# Nanobody design against a DUF2004 domain-containing protein from Gammaproteobacteria

Target sequence: MDLNKKEKALMAIKASSGTGIGECGVDLFIQHHLEELNDSDWVKAIGFKKPTNNQVLESLVFKSCWDEGLAYDFSLPHEITDYVVSVRFDESGGIEEISMEG

Starting nanobody, numbered sequentially along the chain: QVQLVESGGGLVQAGGSLRLSCAASGFTLSNSIIWWYRQAPGKEREWVAAINYNGGTTWYADSVKGRFTISRDNAKNTVYLQMNSLKPEDTAVYYCNVLDLMQTTGPYDYWGQGTQVTVSA

This is the structural model for those sequences.
Amino acid sequence: MDLNKKEKALMAIKASSGTGIGECGVDLFIQHHLEELNDSDWVKAIGFKKPTNNQVLESLVFKSCWDEGLAYDFSLPHEITDYVVSVRFDESGGIEEISMEG
Amino acid sequence: QVQLVESGGGLVQAGGSLRLSCAASGFTLSNSIIWWYRQAPGKEREWVAAINYNGGTTWYADSVKGRFTISRDNAKNTVYLQMNSLKPEDTAVYYCNVLDLMQTTGPYDYWGQGTQVTVSA
């Protein structure tokens, strides 16, 4: 796992919120879970009953690195969901894609 | 045509300062995340500083925190890296990397060609 890529990936996820990239990535992830999880789920996951969009965004944690170190997945704590926000790098170290995956 | 051009590198004595510039053409930086990376001979390219599209959030690697400052001038379509208290360990080729967040089909990631910074003891 490349710690520089992990850090770049999380920064890119947060910055993508409110943009066209976020519509198919982190904003979709947040909206889906705000609609699907109840108050007790949110307390279990991140300690808030009715979290704001920003509270959910800031709660994302690293889950896994795969595809030979080119893909980095982030999600909610405590295994509350199987969905992830995934950042894919190209071989030159640039970000190729940010998407919600299930 | 999209282009990123770094400038401002050179030779400087330890303890000195340099200001790097990254000028963009063919697209507007105002909705982009910008990173500065560096690569020393025989080492992997590493991230040192980043600035969000609105300029309100900056990030720094521990090795440069307190010494380097990233900033942006959207009117000049340019990003800067102010490097103070330079050490020989800062010797590297410095690259700007831009993630354009305005694209609806996905992020587009651009790299400059780099500028050499050499810090002598």

All structures and binding outcomes here are computer predictions, not measurements.

## Candidate 1: M102->W

Is predicted binding to the target preserved in the M102->W variant?

Result: Preserved and greatly improved. In the binder's CDR3, M102 makes no consistent contact, whereas tryptophan rests against target T19. Neighboring binder L101 gains contact with target S16 and hydrogen bonds from its backbone to T19 and the G20 backbone, although binder Y37 stops packing against target K8. The broad indole ring may help seat this stretch of CDR3. This variant becomes the baseline.

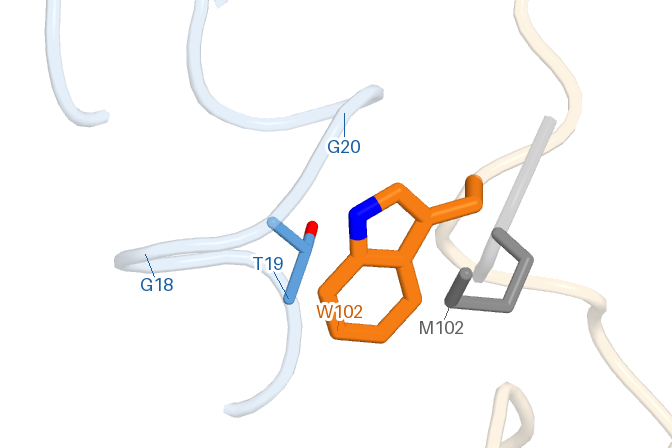
M102->W near target G18, T19 and G20, with the old side chain in gray, the new one in orange and target residues in blue. Each close-up shows one of several predicted models, with close polar atoms joined by dashes; the text counts only contacts that most of the models share.

## Candidate 2: L101->V

Is the L101->V variant likely to gain or lose affinity for the target?

Result: Likely to lose a great deal. Binder L101, in CDR3, lies against target A15, S16 and T19, while its backbone hydrogen-bonds to T19, G20 and I21. With valine, no reliable complex is predicted. A shorter side chain that branches next to the backbone may fail to fill this site. The baseline keeps leucine.

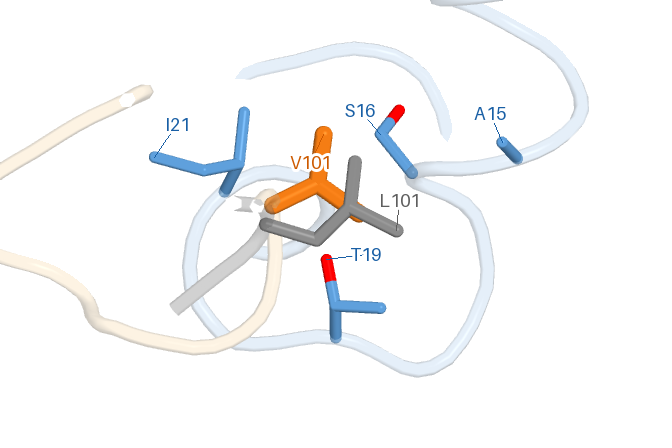
L101->V beside target A15, S16, T19 and I21.

## Candidate 3: A50->G

In a word or two, what is the predicted binding consequence of A50->G?

Result: Steep decline. Binder A50, in CDR2, only grazes target M11, yet the glycine variant cannot be placed confidently on the target. So light a contact hardly explains the loss; glycine's flexibility may loosen the binder's own strand. Alanine stays.

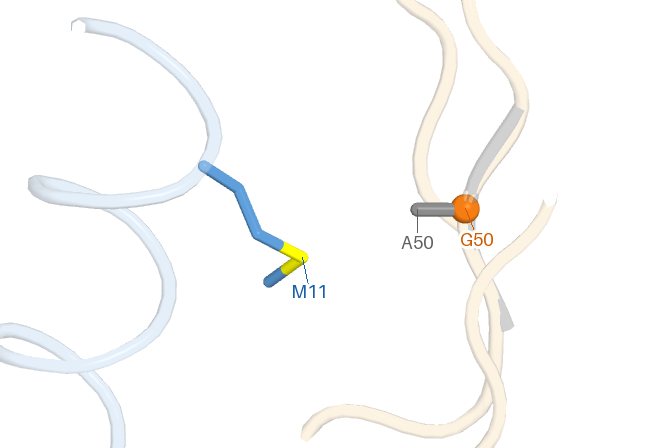
A50->G near target M11, with the variant laid onto the earlier design's pose.

## Candidate 4: L101->M

Is L101->M predicted to weaken the interaction between binder and target?

Result: Yes, severely. Methionine keeps this CDR3 position hydrophobic, but leucine's fit against target A15, S16 and T19 gives way to an uncertain binding arrangement. Together with the valine result, this suggests that leucine's shape matters as well as its nonpolar character. The baseline is unchanged.

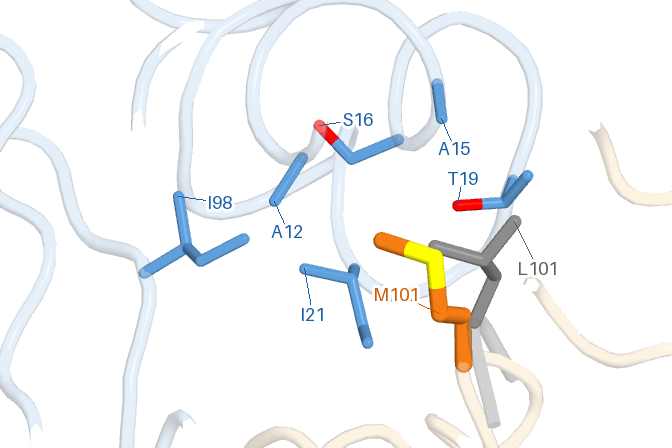
L101->M among target A12, A15, S16, T19, I21 and I98.

## Candidate 5: W102->N

Does modelled binding survive the W102->N replacement?

Result: It is sharply reduced. Asparagine does not keep tryptophan's contact with target T19, and binder L101 loses its backbone hydrogen bond to that residue. Binder N52 and L99 leave target A15 and I95, respectively, while binder L99 and Y108 pick up target A12 and E97. A small polar side chain seems unable to hold CDR3 as the ring does. Tryptophan remains.

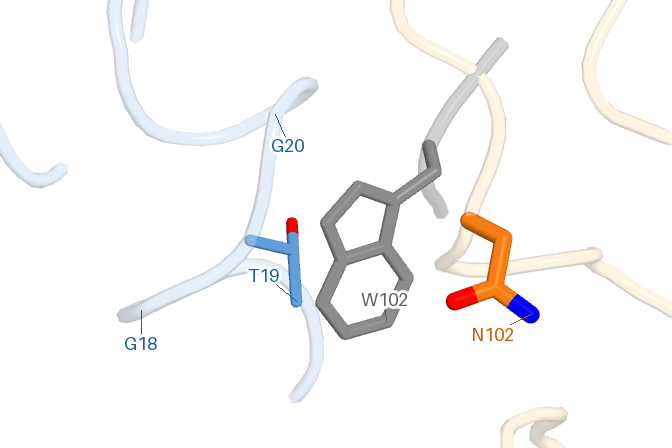
W102->N near target G18, T19 and G20.

## Candidate 6: N97->G

Should the N97->G variant be expected to gain or lose affinity?

Result: A large loss is expected. Binder N97, at the base of CDR3, hydrogen-bonds to K8 on a target helix. Glycine has no side chain to offer the lysine, and no trustworthy binding pose emerges. Both the missing polar partner and the added flexibility could contribute. The baseline retains N97.

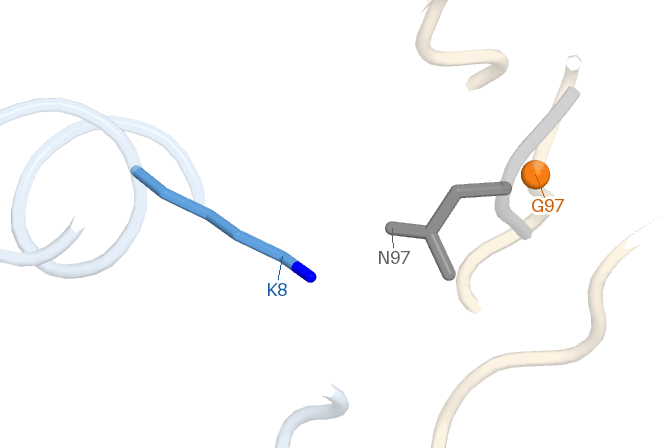
N97->G beside target K8.

## Candidate 7: W35->E

How would you sum up the computed effect of W35->E on binding?

Result: Major decline. Binder W35, in CDR1, covers target K8, M11 and A12. With glutamate, the placement of the binder becomes unreliable. An acid might seem a good partner for K8, but it probably cannot replace a wide ring against methionine, alanine and the lysine's hydrocarbon stem. W35 is kept.

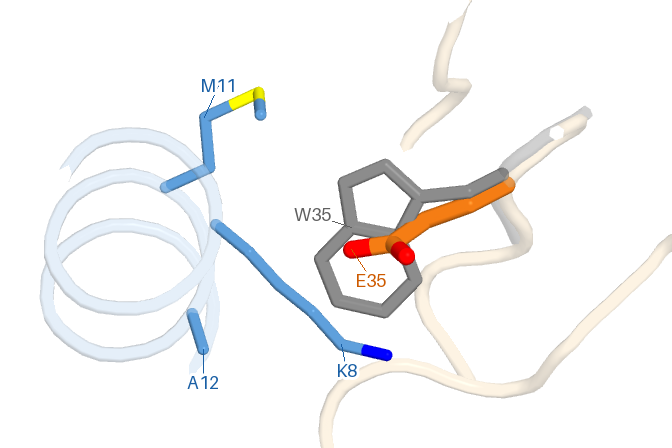
W35->E near target K8, M11 and A12, with the variant superimposed on the earlier design's pose.

## Candidate 8: I33->V

Does I33->V weaken the modelled interaction?

Result: Yes, markedly. Binder I33, in CDR1, nestles against M11 and A15 on the target helix. Valine is just one carbon smaller, yet yields no dependable complex. Isoleucine's extra reach may be needed to meet this nonpolar surface. The baseline stands.

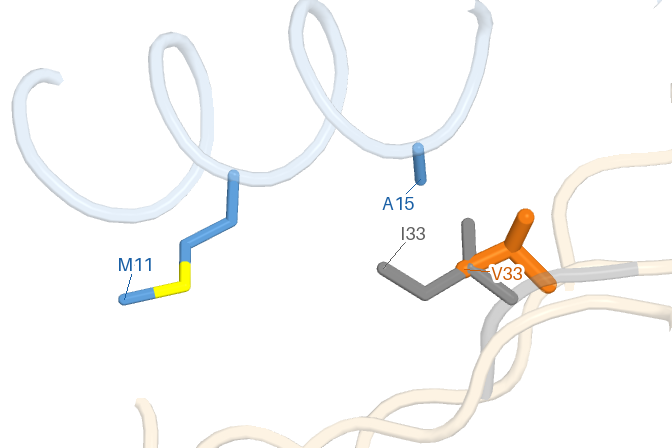
I33->V beside target M11 and A15.

## Candidate 9: W59->F

Is predicted binding preserved in the W59->F variant?

Result: No, it is greatly reduced. Binder W59, in CDR2, leans on target M11, and methionine often pairs well with aromatic rings. Phenylalanine is also aromatic, but leaves the binder's position uncertain, perhaps because its smaller ring covers too little of M11. The replacement is dropped.

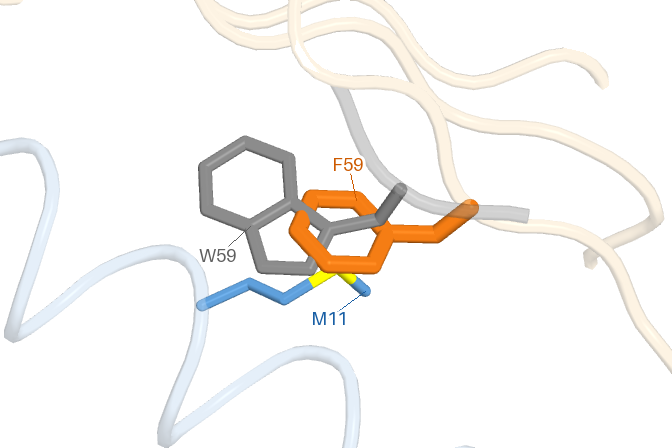
W59->F beside target M11.

## Candidate 10: L101->H

Is affinity likely to rise or fall with L101->H?

Result: Likely to fall steeply. Histidine puts a flat, polar ring where the binder's leucine meets target A15, S16 and T19, and no convincing complex is found. Valine, methionine and histidine all fare badly, which points to a site closely matched to leucine. L101 stays in the baseline.

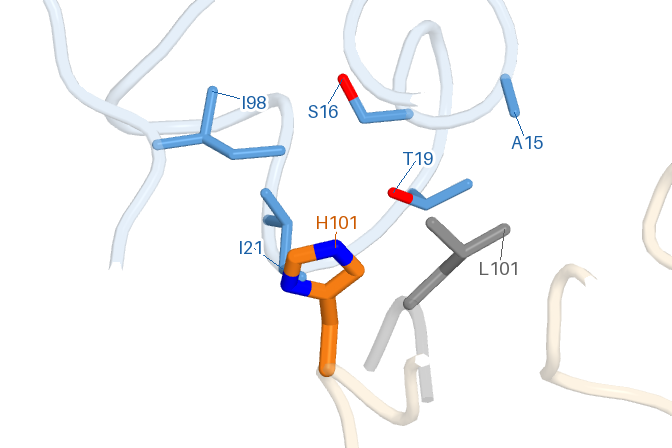
L101->H among target A15, S16, T19, I21 and I98, with the variant laid onto the earlier design's pose.

## Candidate 11: P107->E

What is the predicted binding consequence of P107->E?

Result: Improvement. Neither the baseline's proline nor the new glutamate keeps a contact with the target from this CDR3 position. The contact gained is elsewhere, between binder L99 and target I21. Removing proline's backbone constraint may let the loop settle differently, though the contacts do not establish this. The new baseline carries M102->W/P107->E.

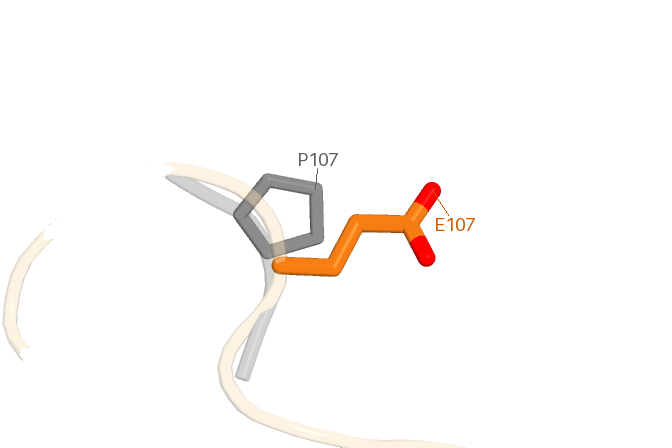
P107->E, with no target residue close enough to be drawn.

## Candidate 12: W102->D

Is W102->D expected to weaken the interaction?

Result: Yes, drastically. In the current baseline, binder W102 lies across target T19 and G20. Aspartate is short and charged, and the variant has no well-defined binding pose. With methionine and asparagine also inferior, this position appears to benefit from a large, flat surface. Tryptophan is retained.

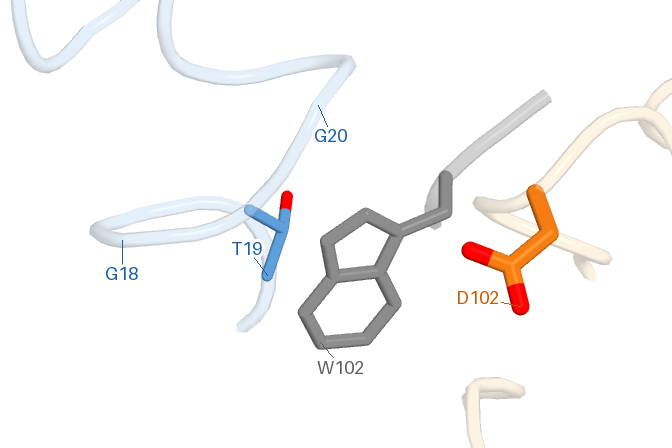
W102->D near target G18, T19 and G20, with the variant overlaid on the earlier design's pose.

## Candidate 13: D109->S

Is computed binding maintained in the D109->S variant?

Result: No, it is reduced. Binder D109, in CDR3, forms a salt bridge with target K8, sits against G94 and I95, and hydrogen-bonds to the I95 backbone. Serine merely brushes G94 and I95. Binder Y37 now contacts and hydrogen-bonds to target K8, and binder W111 reaches target S92, but binder W47 loses its hydrogen bond to target E7 and binder N52 leaves target A15. The gains apparently do not make up for the missing carboxylate. D109 stays.

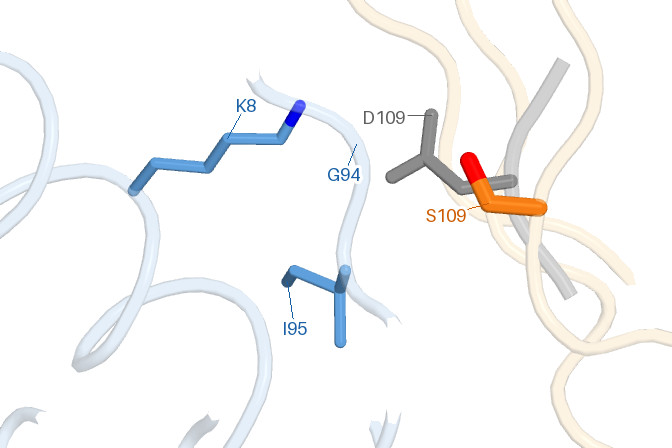
D109->S beside target K8, G94 and I95.

## Candidate 14: L99->D

Is the L99->D variant likely to gain or lose affinity?

Result: Likely to lose heavily. Binder L99, in CDR3, fits among target A12, I21 and I95, all nonpolar. The aspartate variant gives no credible complex, plausibly because it trades hydrophobic contact for a charge that is costly to bury. The baseline keeps L99.

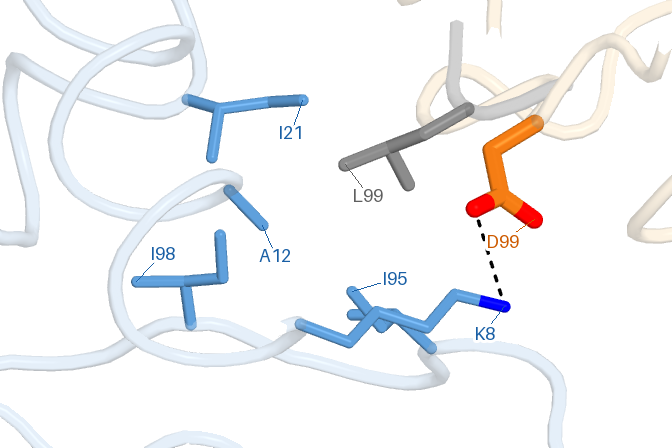
L99->D among target K8, A12, I21, I95 and I98.

## Candidate 15: D109->E

Briefly, what does D109->E do to predicted binding?

Result: Large decline. Glutamate keeps the salt bridge to target K8, the contacts with G94 and I95, and the hydrogen bond to the I95 backbone. The only contact lost is between binder framework residue W111 and target G93, which scarcely explains so large a drop. The longer side chain may strain the fit, so charge alone seems insufficient. Aspartate remains.

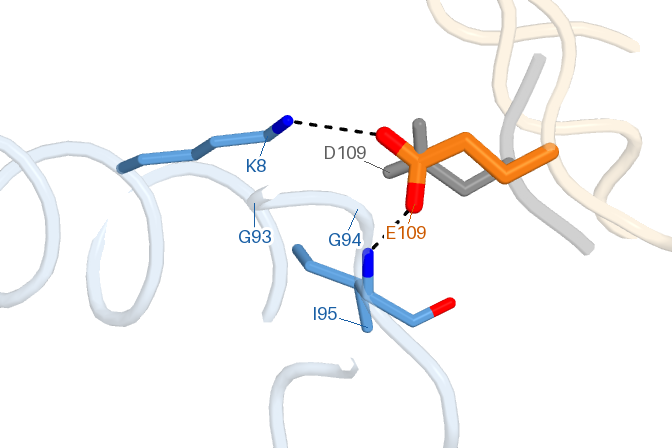
D109->E beside target K8, G93, G94 and I95.

## Candidate 16: N97->F

Does N97->F weaken the predicted interaction?

Result: Yes, substantially. The hydrogen bond from binder N97 to target K8 disappears, and the binder adopts a different pose in which phenylalanine only skims target A15. The ring may be too bulky for the original site. Glycine and phenylalanine both lack asparagine's amide, suggesting that a compact polar partner for K8 matters. The baseline is unchanged.

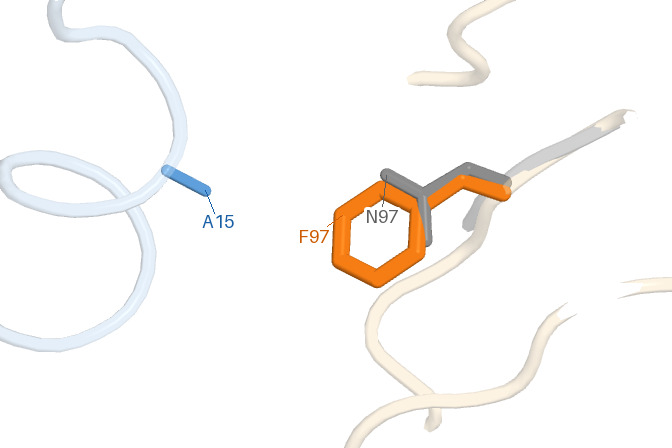
N97->F near target A15, with the old binder laid onto the new pose.

## Candidate 17: Y108->L

Is modelled binding preserved in the Y108->L variant?

Result: Preserved and improved. Binder Y108, in CDR3, rests against target I21 and the strand residues E96 and E97. Leucine makes only light contact with these and with I95. Meanwhile, binder L101 takes over from L99 in packing against target I21. The smaller side chain may let CDR3 sit more comfortably, but the contacts give no clear reason for the gain. The baseline becomes M102->W/P107->E/Y108->L.

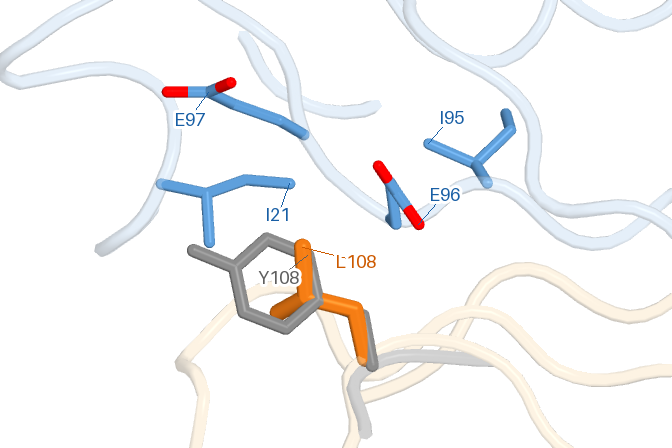
Y108->L near target I21, I95, E96 and E97.

## Candidate 18: I33->R

Would you expect I33->R to raise or lower affinity?

Result: It is predicted to lower it sharply. Arginine brings a long, charged side chain to the CDR1 position facing target M11 and A15, and the binder can no longer be placed with confidence. Taken with the valine result, this suggests a need for a nonpolar side chain of about isoleucine's size. I33 is kept.

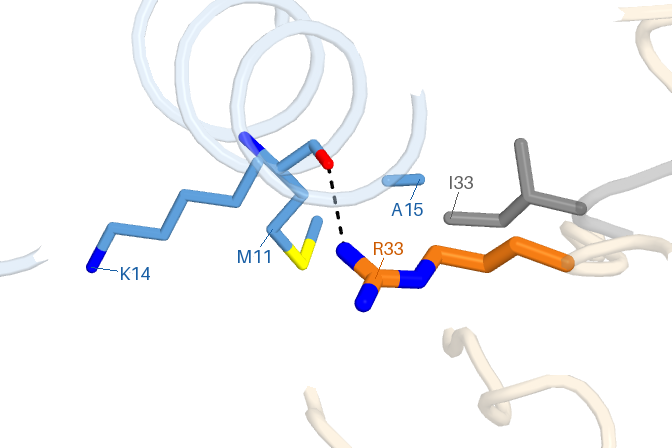
I33->R near target M11, K14 and A15, with the variant superimposed on the earlier design's pose.

## Candidate 19: Y53->F

What is the computed binding consequence of Y53->F?

Result: Negligible. Binder Y53, in CDR2, touches target T19. Phenylalanine, lacking the hydroxyl, does not hold that contact, while binder W102 gains one with target G18. Either the tyrosine contact contributes little or the new one offsets its loss. The baseline keeps Y53.

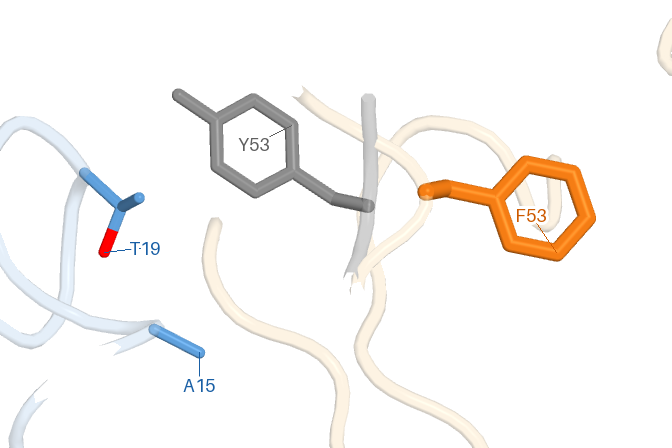
Y53->F near target A15 and T19.

## The final design

The best design is candidate 17, carrying M102->W/P107->E/Y108->L, all in CDR3. It is predicted to bind far better than the starting nanobody, and its interface is modelled with confidence.

Final sequence: QVQLVESGGGLVQAGGSLRLSCAASGFTLSNSIIWWYRQAPGKEREWVAAINYNGGTTWYADSVKGRFTISRDNAKNTVYLQMNSLKPEDTAVYYCNVLDLWQTTGELDYWGQGTQVTVSA

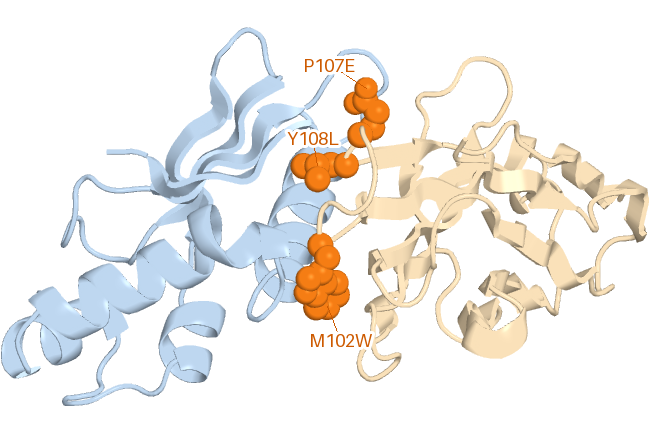
The whole final complex, with the target in pale blue, the binder in pale orange and side chains that differ from the start as orange spheres.

## What this target wants from a binder

The predictions favor close nonpolar cover for the target helix bearing M11, A12 and A15. Binder I33, W35 and W59 provide it, and L99 spans target A12 and I95. Binder framework residue W47 adds contacts with target N4, E7 and M11, though no candidate tests it.

Around target T19, G20 and I21, they favor leucine at binder position 101, with its backbone hydrogen-bonded to the target, and tryptophan beside it at 102. For target K8, they favor compact polar partners: the amide of binder N97 and the carboxylate of binder D109, which also hydrogen-bonds to the target's I95 backbone.

There is room for change at binder positions 107 and 108, where glutamate and leucine improve predicted binding with little direct contact, and at 53, which tolerates phenylalanine.

The predictions argue against putting charge at binder positions 33, 35, 99 or 102, or glycine at 50 or 97. They also discourage assuming that a similar side chain will do: I33->V, W59->F, L101->V, L101->M and D109->E each cause a large loss of predicted binding.